The target is the cytotoxic translational repressor of a toxin-antitoxin stability system from Candidatus Tagabacteria.

Target sequence (residues cited without a prefix): MDRINKFLKSLSLSRRKEIRVLVERILKKDLINLDCKKLRGFSDIYRVRQGKIRIIFQKNIKEKNMIIVIKNRKEGTYKFSKKGP

Starting antibody Fv (heavy chain H: and light chain L:, each numbered sequentially): VH: QVQLQQSGAELARPGASVKLSCKASGYTFTRYEISWVKQRTGQGLEWIGENALLFGSTYHNEKFRGKATLTADKSSSTAYVQLSSLTSEDSAVYFCARDTDESALAYWGQGTLVTVSA VL: DVLMTQTPLSLPVSLGDQASISCRSSQSLLDDDGNNYLEWYLQKPGQSPKLLIYKASNRASGVPDRFSGSGSGTDFTLKISRVEAEDLGVYYCFQLLFSPATFGGGTKLEIK

Computed backbone of the complex, before any changes:
């Protein structure tokens, strides 16, 4: 959450709103019509793209999905550390 | 029915602080964001900032840095703005407003008048 | 900060007239998703503002179809096809693409 909140602090209302909408869908496991792909080298890590926004999350079967990273496409691609149980 | 009920008018002296409340009802409180807007008498609107309740963080107009502190209490579905070190420039009506997924300020509270006088 | 300039500052009309209010932003409000992040609000005397238009051209719920928004990039227009008494008040444009979000200075719609 600290990295996510630091990224969000520089954003406009519209950009934060767009991210909130995507995050809510990911947490609800509502991935229909999202540009969502599994990341190479992981069994449970996925990426959603929409416009400039990239959201990386861990897919969980019985619990809510977990947001790992939110970033713009101009930032470095997919650099993160997995944190899970 | 979405409703935002704001606290009553405040009369304060320069240098004091006041804490204004905005109680939300009719929806899941953390689903949407609460913004605060200032309007001095006979003047336009200024965006102060917002509480992004889903993320547990606040974002503010730099103009109000150190002046306005945004907080919220999820258990009572209430958002707050605390105004510190009051001056006459802080005399205004303060509105809270909730967004939707498509728009920024779709539902508004009735406003709270703050009067700062010596 | 993105400067939002509204013209005119005051717009006197007769009931039934068409009214047109301009908003110009110092930066383009057109995002790469194809949306213009520009909203219009009406504040009637003694009331809170009300959302009229979002994303430049979409009417909010309950807003009569005599209100229409148009424009893209830096130039936006709100039109009222036939002004009614309940339309009088101050109109504000508002941008939410850049931080901080900013309002225009307002346009007062009033009776001649």
């Amino acid at each position: 959450m600290d990295r996510i909140n630091k990224f969000l602090k520089s954003l406009s209302l519209s950009r934060r709103k767009e991210i909130r909408v995507l995050v809510e869908r990911i947490l609800k496991k509502d991935l229909i019509n999202l540009d969502c792909k599994k990341l190479r080298g992981f069994s449970d890590i996925y990426r959603v793209r929409q416009g400039k926004i990239r959201i990386i999350f861990q897919k969980n079967i019985k619990e809510k999905n977990m947001i790992i990273v939110i970033k713009n496409r101009k930032e470095g691609t997919y650099k993160f550390s997995k944190k899970g149980p | 029915q979405v409703q935002l009920q704001q606290s009553g008018a405040e009369l304060a002296r320069p240098g004091a602080s006041v804490k204004l409340s905005c109680k939300a009802s009719g929806y899941t409180f953390t689903r949407y964001e609460i913004s605060w807007v200032k309007q001095r008498t006979g003047q336009g609107l200024e965006w102060i900032g917002e509480n992004a309740l889903l993320f547990g963080s606040t974002y503010h107009n730099e103009k109000f840095r150190g002046k306005a502190t945004l907080t919220a209490d999820k258990s009572s579905s209430t958002a707050y703005v605390q105004l510190s070190s009051l001056t006459s420039e802080d005399s205004a009506v303060y509105f809270c407003a909730r967004d939707t997924d498509e728009s920024a300020l779709a539902y508004w509270g009735q406003g709270t008048l703050v009067t700062v006088s010596a | 900060d993105v400067l939002m300039t509204q013209t005119p500052l005051s717009l006197p009309v007769s009931l039934g007239d068409q009214a047109s209010i301009s908003c110009r932003s110092s930066q383009s409000l057109l995002d790469d998703d194809g949306n213009n992040y520009l909203e219009w609000y009406l504040q009637k005397p003694g009331q809170s503002p009300k959302l009229l238009i979002y994303k430049a051209s979409n009417r909010a719920s309950g807003v009569p179809d005599r209100f229409s928004g148009s424009g893209s990039g830096t130039d936006f227009t709100l039109k009222i096809s036939r002004v009614e008494a309940e339309d009088l008040g101050v109109y504000y444009c508002f941008q939410l693409l850049f931080s901080p979000a900013t309002f225009g200075g307002g346009t007062k719609l009033e009776i001649k």

All structures and changes in binding described here are computed predictions, not measurements.

## Round 1

Do H:Arg31Tyr, L:Leu96Gly and L:Leu97Lys hurt predicted binding? H:Arg31 rests on Glu24 near Arg20. Both leucines make backbone hydrogen bonds to Ser12, and L:Leu96 also contacts Leu13 and Ser14.

No, they help, and all three enter the baseline. The pose shifts: H:Tyr31 meets Arg20, Glu24 and Lys28, L:Gly96 makes little contact, and L:Lys97 bonds backbone to backbone with Leu13 and Ser14. Removing a positive charge beside Arg20 may contribute, but no change is tested alone.

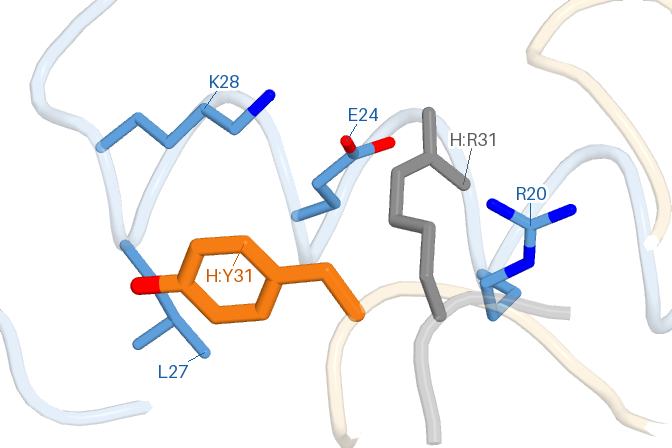
H:Arg31Tyr, with the old side chain gray, the new one orange, and target Arg20, Glu24, Leu27 and Lys28 blue. Dashes in these pictures mark polar contacts in a single prediction; a bond that most other predictions lack is treated as absent in the text.

## Round 2

Is predicted binding gained or reduced with H:Phe55Asn, H:Asp101Ile and H:Ser103Asp? H:Phe55 lies against Leu8, Arg20 and Val23, H:Asp101 sits near Glu24, and H:Ser103 touches Lys17.

Greatly reduced, so the baseline stays. No reliable pose emerges, though losing the phenylalanine's hydrophobic packing is a plausible cause.

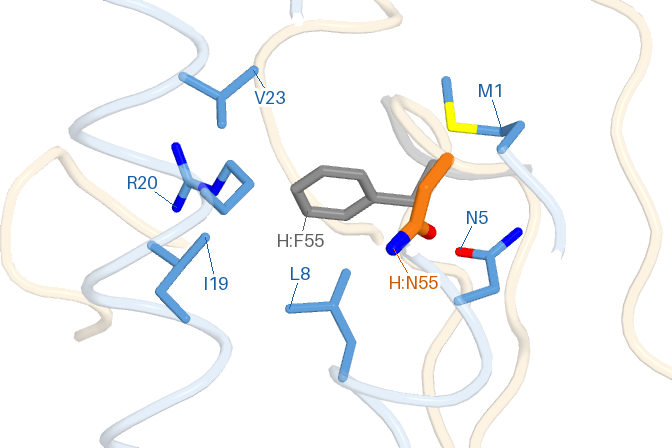
H:Phe55Asn overlaid on the baseline pose, near target Leu8, Arg20 and Val23.

## Round 3

True or false: H:Asp99Glu with L:Lys97Asp is predicted to bind less tightly than the baseline? H:Asp99 forms a salt bridge with Arg20, and L:Lys97 bonds to the backbone of Leu13 and Ser14.

True, far less tightly, and both are dropped. The binder cannot be placed with confidence. The longer acid may fit Arg20 poorly, or the charge reversal may unsettle the light-chain loop.

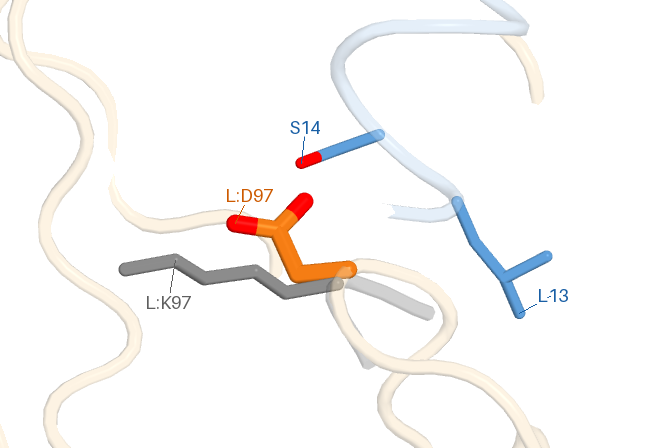
L:Lys97Asp overlaid on the baseline pose, beside target Leu13 and Ser14.

## Round 4

Does H:Tyr31Trp affect binding? The tyrosine leans on Glu24 and Lys28 and makes a backbone hydrogen bond to Arg20.

It seems to: predicted binding weakens, so tyrosine stays. Tryptophan keeps those contacts and adds Leu27, but salt bridges rearrange and H:Trp47 leaves Leu13. Accommodating the bigger ring may cost more than the added contact returns.

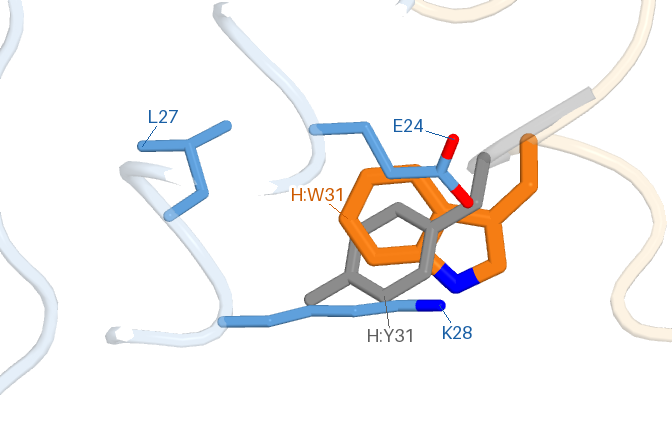
H:Tyr31Trp with target Glu24, Leu27 and Lys28.

## Round 5

Do H:Leu54Phe, H:Ser103Tyr and L:Asp31Ser raise predicted binding? H:Leu54 contacts Arg20, Val23 and Glu24, H:Ser103 touches Lys17, and L:Asp31 hydrogen-bonds to Ser14.

They don't; it is about flat, and the baseline stands. H:Phe54 adds Leu27 and H:Tyr103 adds Glu18, while L:Ser31 loses the hydrogen bond and H:Phe55 slips off Val23. Gains and losses may cancel.

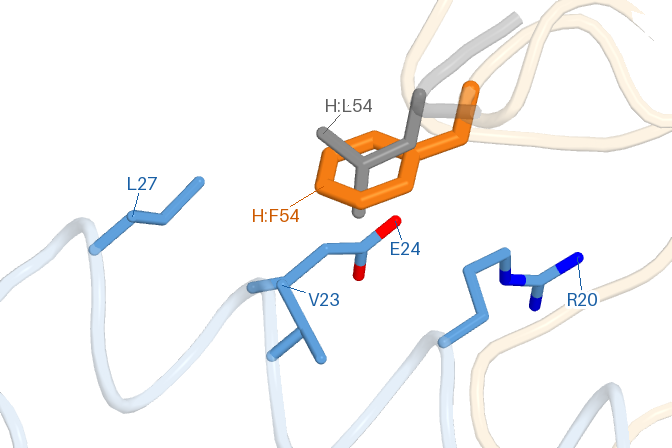
H:Leu54Phe with target Arg20, Val23, Glu24 and Leu27.

## Round 6

Would H:Tyr31Glu with H:Leu54Tyr be expected to bind more tightly or more loosely than the baseline? Both old residues contact Arg20 and Glu24, with H:Tyr31 also reaching Lys28 and H:Leu54 reaching Val23.

Much more loosely, and neither is kept. The pose is uncertain, but the glutamate might repel Glu24, and the tyrosine's hydroxyl might be poorly accommodated near Val23.

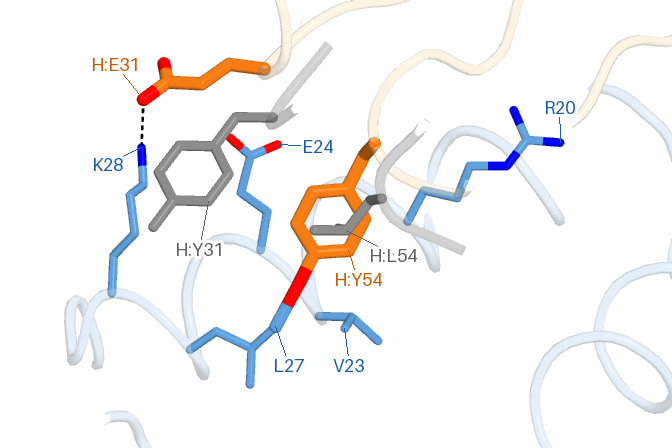
H:Leu54Tyr and H:Tyr31Glu with target Arg20, Val23, Glu24 and Lys28.

## Round 7

Do H:Tyr31Ser and H:Ala52Phe hurt predicted binding? H:Tyr31 rests on Glu24 and Lys28, while H:Ala52 only grazes Arg16.

No, they help, and both join the baseline. H:Phe52 packs against Leu8, Arg16 and Arg20, while H:Ser31 keeps just the backbone bond to Arg20. The ring probably fills a gap between leucine and the arginines' hydrocarbon stems, though its effect is not separated from the serine's.

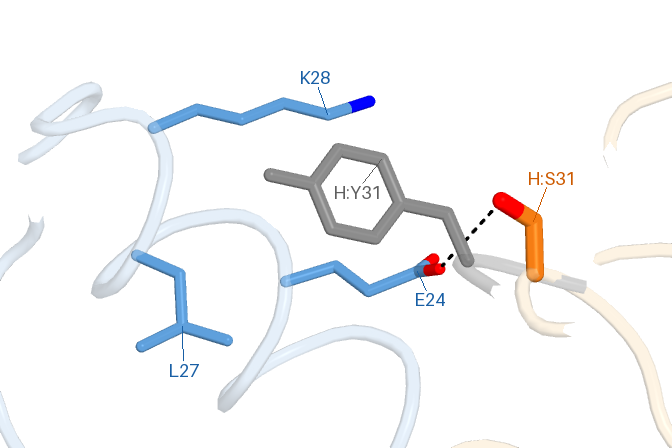
H:Tyr31Ser with target Glu24, Leu27 and Lys28.

## Round 8

Is predicted binding gained or reduced with H:Tyr59Trp, H:Thr100Tyr and L:Phe94Val? H:Tyr59 covers Leu8, Lys9 and Arg16. H:Thr100 brushes Lys17 and Arg20, and L:Phe94 just reaches Leu13.

Sharply reduced, leaving the baseline in place. Without a dependable pose, crowding by the two larger rings and a cavity near Leu13 are only possibilities.

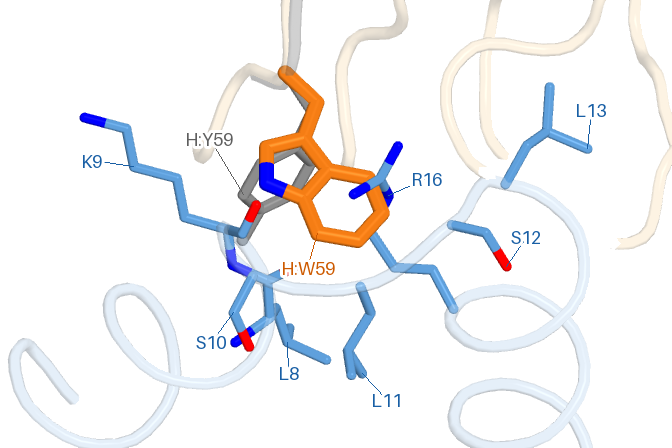
H:Tyr59Trp overlaid on the baseline pose, near target Leu8, Lys9 and Arg16.

## Round 9

True or false: H:Ala104Leu is predicted to bind less tightly than the baseline? This alanine in CDR-H3, the third heavy-chain binding loop, scarcely reaches Leu13 and Lys17.

False; modelled binding tightens, and the change is kept. Leucine packs against both residues, while H:Thr100 and H:Asp101 gain backbone hydrogen bonds to Arg20 and Lys17, respectively. The longer nonpolar side chain likely fills space that alanine leaves empty.

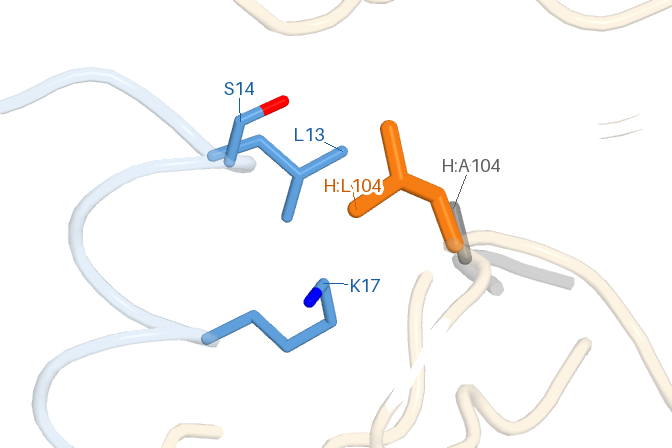
H:Ala104Leu with target Leu13, Ser14 and Lys17.

## Round 10

Do H:Ser35Leu and H:Leu54Val affect binding? H:Ser35 lies at the edge of Leu13, and H:Leu54 now rests on Val23 and Glu24.

They seem to: predicted binding improves, and both carry forward. H:Leu35 packs against Leu13, H:Val54 keeps only Val23, and H:Ser31 gains a hydrogen bond to Glu24. Better burial of Leu13, a closer fit around the smaller valine, or both could be responsible.

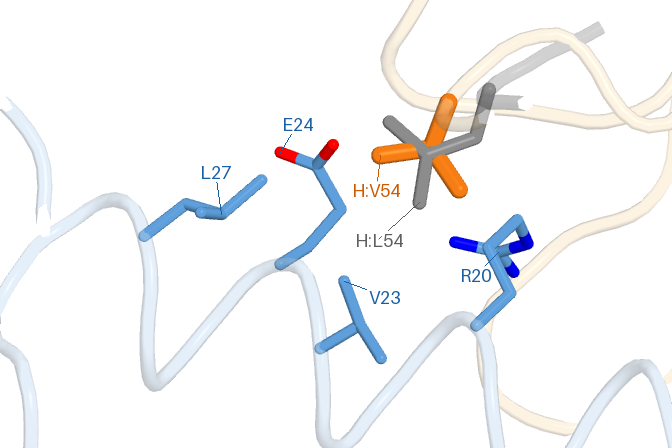
H:Leu54Val with target Arg20, Val23 and Glu24.

## Round 11

Do H:Phe55Tyr and H:Asp101Leu raise predicted binding? H:Phe55 now nestles among Met1, Ile4, Leu8, Val23, Ile67 and Ile70. H:Asp101 forms a salt bridge with Arg20 and contacts Lys17 and Val21.

They don't; they lower it greatly and are discarded. H:Tyr55 hydrogen-bonds to Asp2 but loses Met1, Val23 and the two strand isoleucines, Ile67 and Ile70. H:Leu101 loses the salt bridge. A hydroxyl may be unwelcome in this greasy pocket, and the missing charge may also matter.

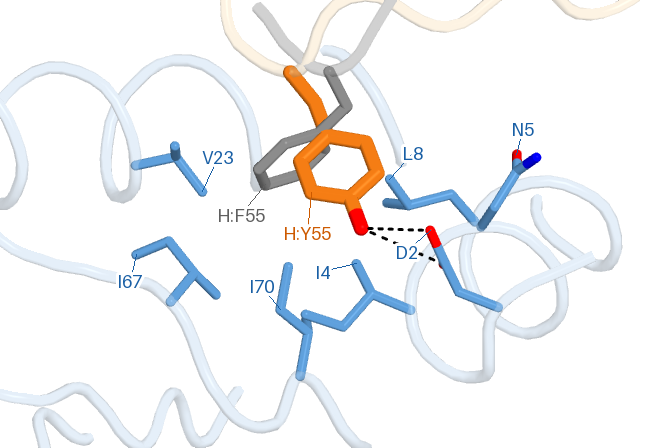
H:Phe55Tyr with target Asp2, Ile4, Leu8, Val23, Ile67 and Ile70.

## Round 12

Would L:Asp33Tyr with L:Gly96Ser be expected to bind more tightly or more loosely? L:Asp33 sits near the like-charged Glu18, and the backbone of L:Gly96 now bonds to Ser12, Leu13 and Ser14.

Neither; it does about as well, and the baseline holds. L:Tyr33 touches Gly51, while L:Ser96 packs against Leu13 and Ser14 but bonds only to Ser14. Relief of repulsion may offset the lost bonds.

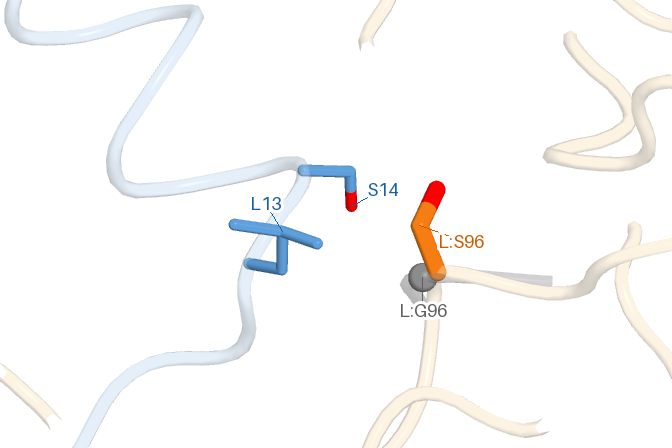
L:Gly96Ser with target Leu13 and Ser14.

## Round 13

Do H:Asp99Gln, L:Gly96Asn and L:Ser99Phe hurt predicted binding? H:Asp99 pairs with Arg20, L:Gly96 bonds along Ser12 to Ser14, and L:Ser99 hydrogen-bonds to the backbone of Leu11.

Yes, badly, and none is retained. No trustworthy pose results. Glutamine lacks the charge for a salt bridge, phenylalanine lacks serine's hydroxyl, and asparagine might crowd the loop, so any of them could contribute.

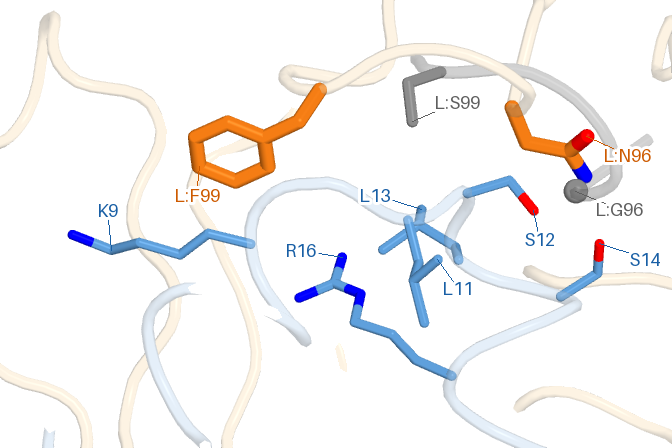
L:Gly96Asn and L:Ser99Phe with target Leu11, Ser12, Leu13 and Ser14.

## Round 14

Is predicted binding gained or reduced with L:Gly96Leu and L:Lys97Leu, which restore the starting residues? L:Gly96 bonds along Ser12 to Ser14, and L:Lys97 now makes a backbone bond to Ser12.

Reduced, so glycine and lysine remain. L:Leu97 keeps its bond, but L:Leu96 loses those to Ser12 and Leu13, and L:Phe94 comes off Leu13. Bulk at L:96 may hinder the backbones' close approach, although the two changes are not separated.

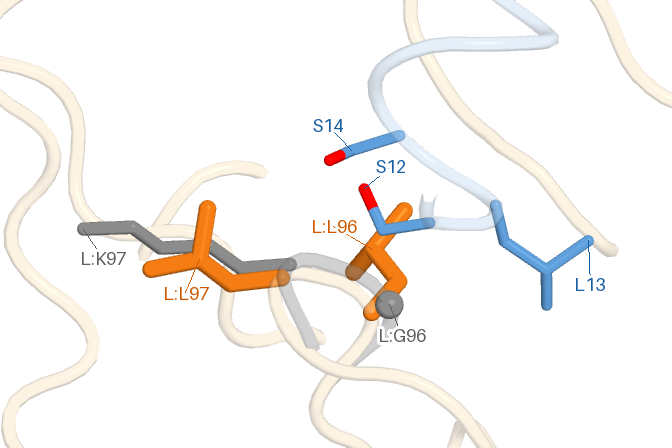
L:Gly96Leu and L:Lys97Leu with target Ser12, Leu13 and Ser14.

## Round 15

True or false: H:Glu50Asp, H:Phe52Trp and H:Phe55Lys together loosen predicted binding? H:Glu50 pairs with Arg16, H:Phe52 lies against Leu8, Arg16 and Arg20, and H:Phe55 fills the pocket around Leu8 and Val23.

True, by a wide margin, and the baseline is unchanged. H:Asp50 keeps the salt bridge and H:Trp52 the same partners, but H:Lys55 only touches Leu8 and hydrogen-bonds to Asn5. Vacating the hydrophobic pocket is the likeliest of the three explanations.

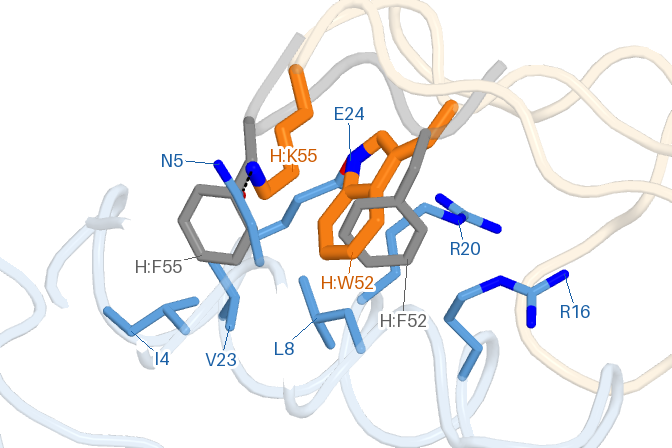
H:Phe55Lys and H:Phe52Trp with target Asn5, Leu8, Arg16, Arg20 and Val23.

## Round 16

Do H:Ser103Glu and L:Lys97Ser affect binding? H:Ser103 only brushes Lys17, and L:Lys97 makes a backbone bond to Ser12.

They seem to: predicted binding weakens severely, and both are dropped. The variant has no reliable pose, and these modest old contacts do not explain so large a loss.

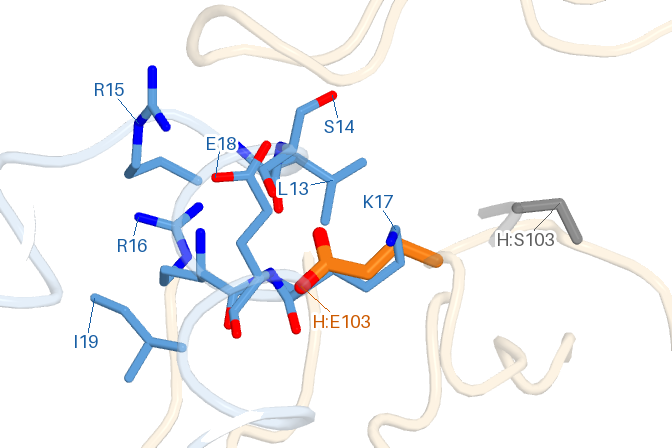
H:Ser103Glu overlaid on the baseline pose, near target Ser14, Lys17 and Glu18.

## Round 17

Does L:Asp31Asn raise predicted binding? This CDR-L1 aspartate forms a salt bridge with Arg15.

It doesn't; the result is about flat, and aspartate stays. Asparagine makes no lasting target contact, which suggests the bridge adds little, as is common for charge pairs exposed to water.

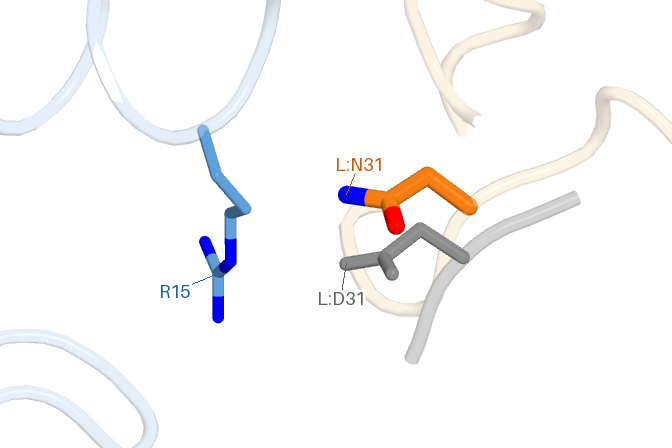
L:Asp31Asn with target Arg15.

## Round 18

Would H:Tyr59Phe be expected to bind more tightly or more loosely than the baseline? This CDR-H2 tyrosine covers Leu8, Lys9 and Arg16.

Neither; it fares about the same, and tyrosine stays. Phenylalanine keeps the same partners, so the hydroxyl appears dispensable.

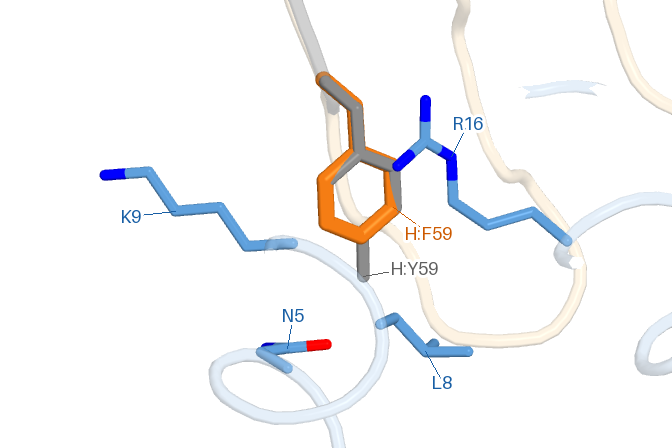
H:Tyr59Phe with target Asn5, Leu8, Lys9 and Arg16.

## What does this target want from a binder?

The best design comes from round 10 and is predicted to bind far better than the start. It carries H:Arg31Ser, H:Ser35Leu, H:Ala52Phe, H:Leu54Val, H:Ala104Leu, L:Leu96Gly and L:Leu97Lys.

Its sequence: VH: QVQLQQSGAELARPGASVKLSCKASGYTFTSYEILWVKQRTGQGLEWIGENFLVFGSTYHNEKFRGKATLTADKSSSTAYVQLSSLTSEDSAVYFCARDTDESLLAYWGQGTLVTVSA VL: DVLMTQTPLSLPVSLGDQASISCRSSQSLLDDDGNNYLEWYLQKPGQSPKLLIYKASNRASGVPDRFSGSGSGTDFTLKISRVEAEDLGVYYCFQGKFSPATFGGGTKLEIK

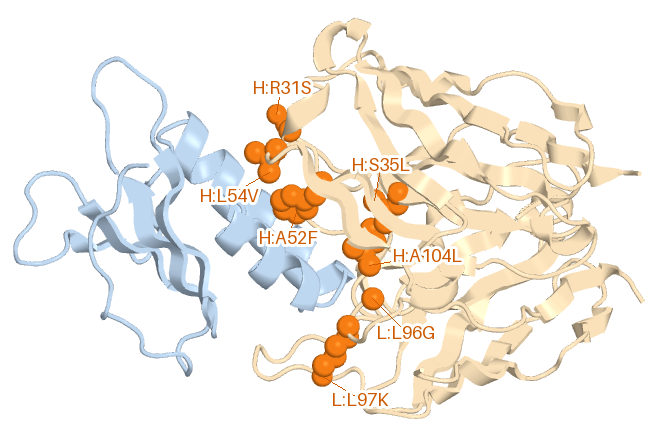
The final complex, with the target pale blue, the binder pale orange, and side chains that differ from the start as orange spheres.

The predictions favor nonpolar cover for two patches. Around Leu8, they favor phenylalanine at H:55, reaching toward Val23, Ile67 and Ile70, alongside H:Phe52, a compact H:Val54 and either tyrosine or phenylalanine at H:59. Around Leu13, they favor leucines at H:35 and H:104. Of the retained changes, only H:Ala104Leu is shown to help on its own.

On the polar side, the favored design sets H:Glu50 against Arg16 and both H:Asp99 and H:Asp101 against Arg20, whereas the charge at L:31 seems optional. A small residue at L:96, glycine or perhaps serine, followed by L:Lys97 suits backbone bonding along Ser12 to Ser14. A neutral serine at H:31 suits the mixed charges of Arg20 and Glu24.

The predictions disfavor tryptophan at H:31 and paired leucines at L:96 and L:97. Less certainly, since the changes come in groups, they argue against polar or charged groups at H:55, replacing H:Asp99 or H:Asp101, and adding acids at H:31, H:103 or L:97, despite the target's many positive residues.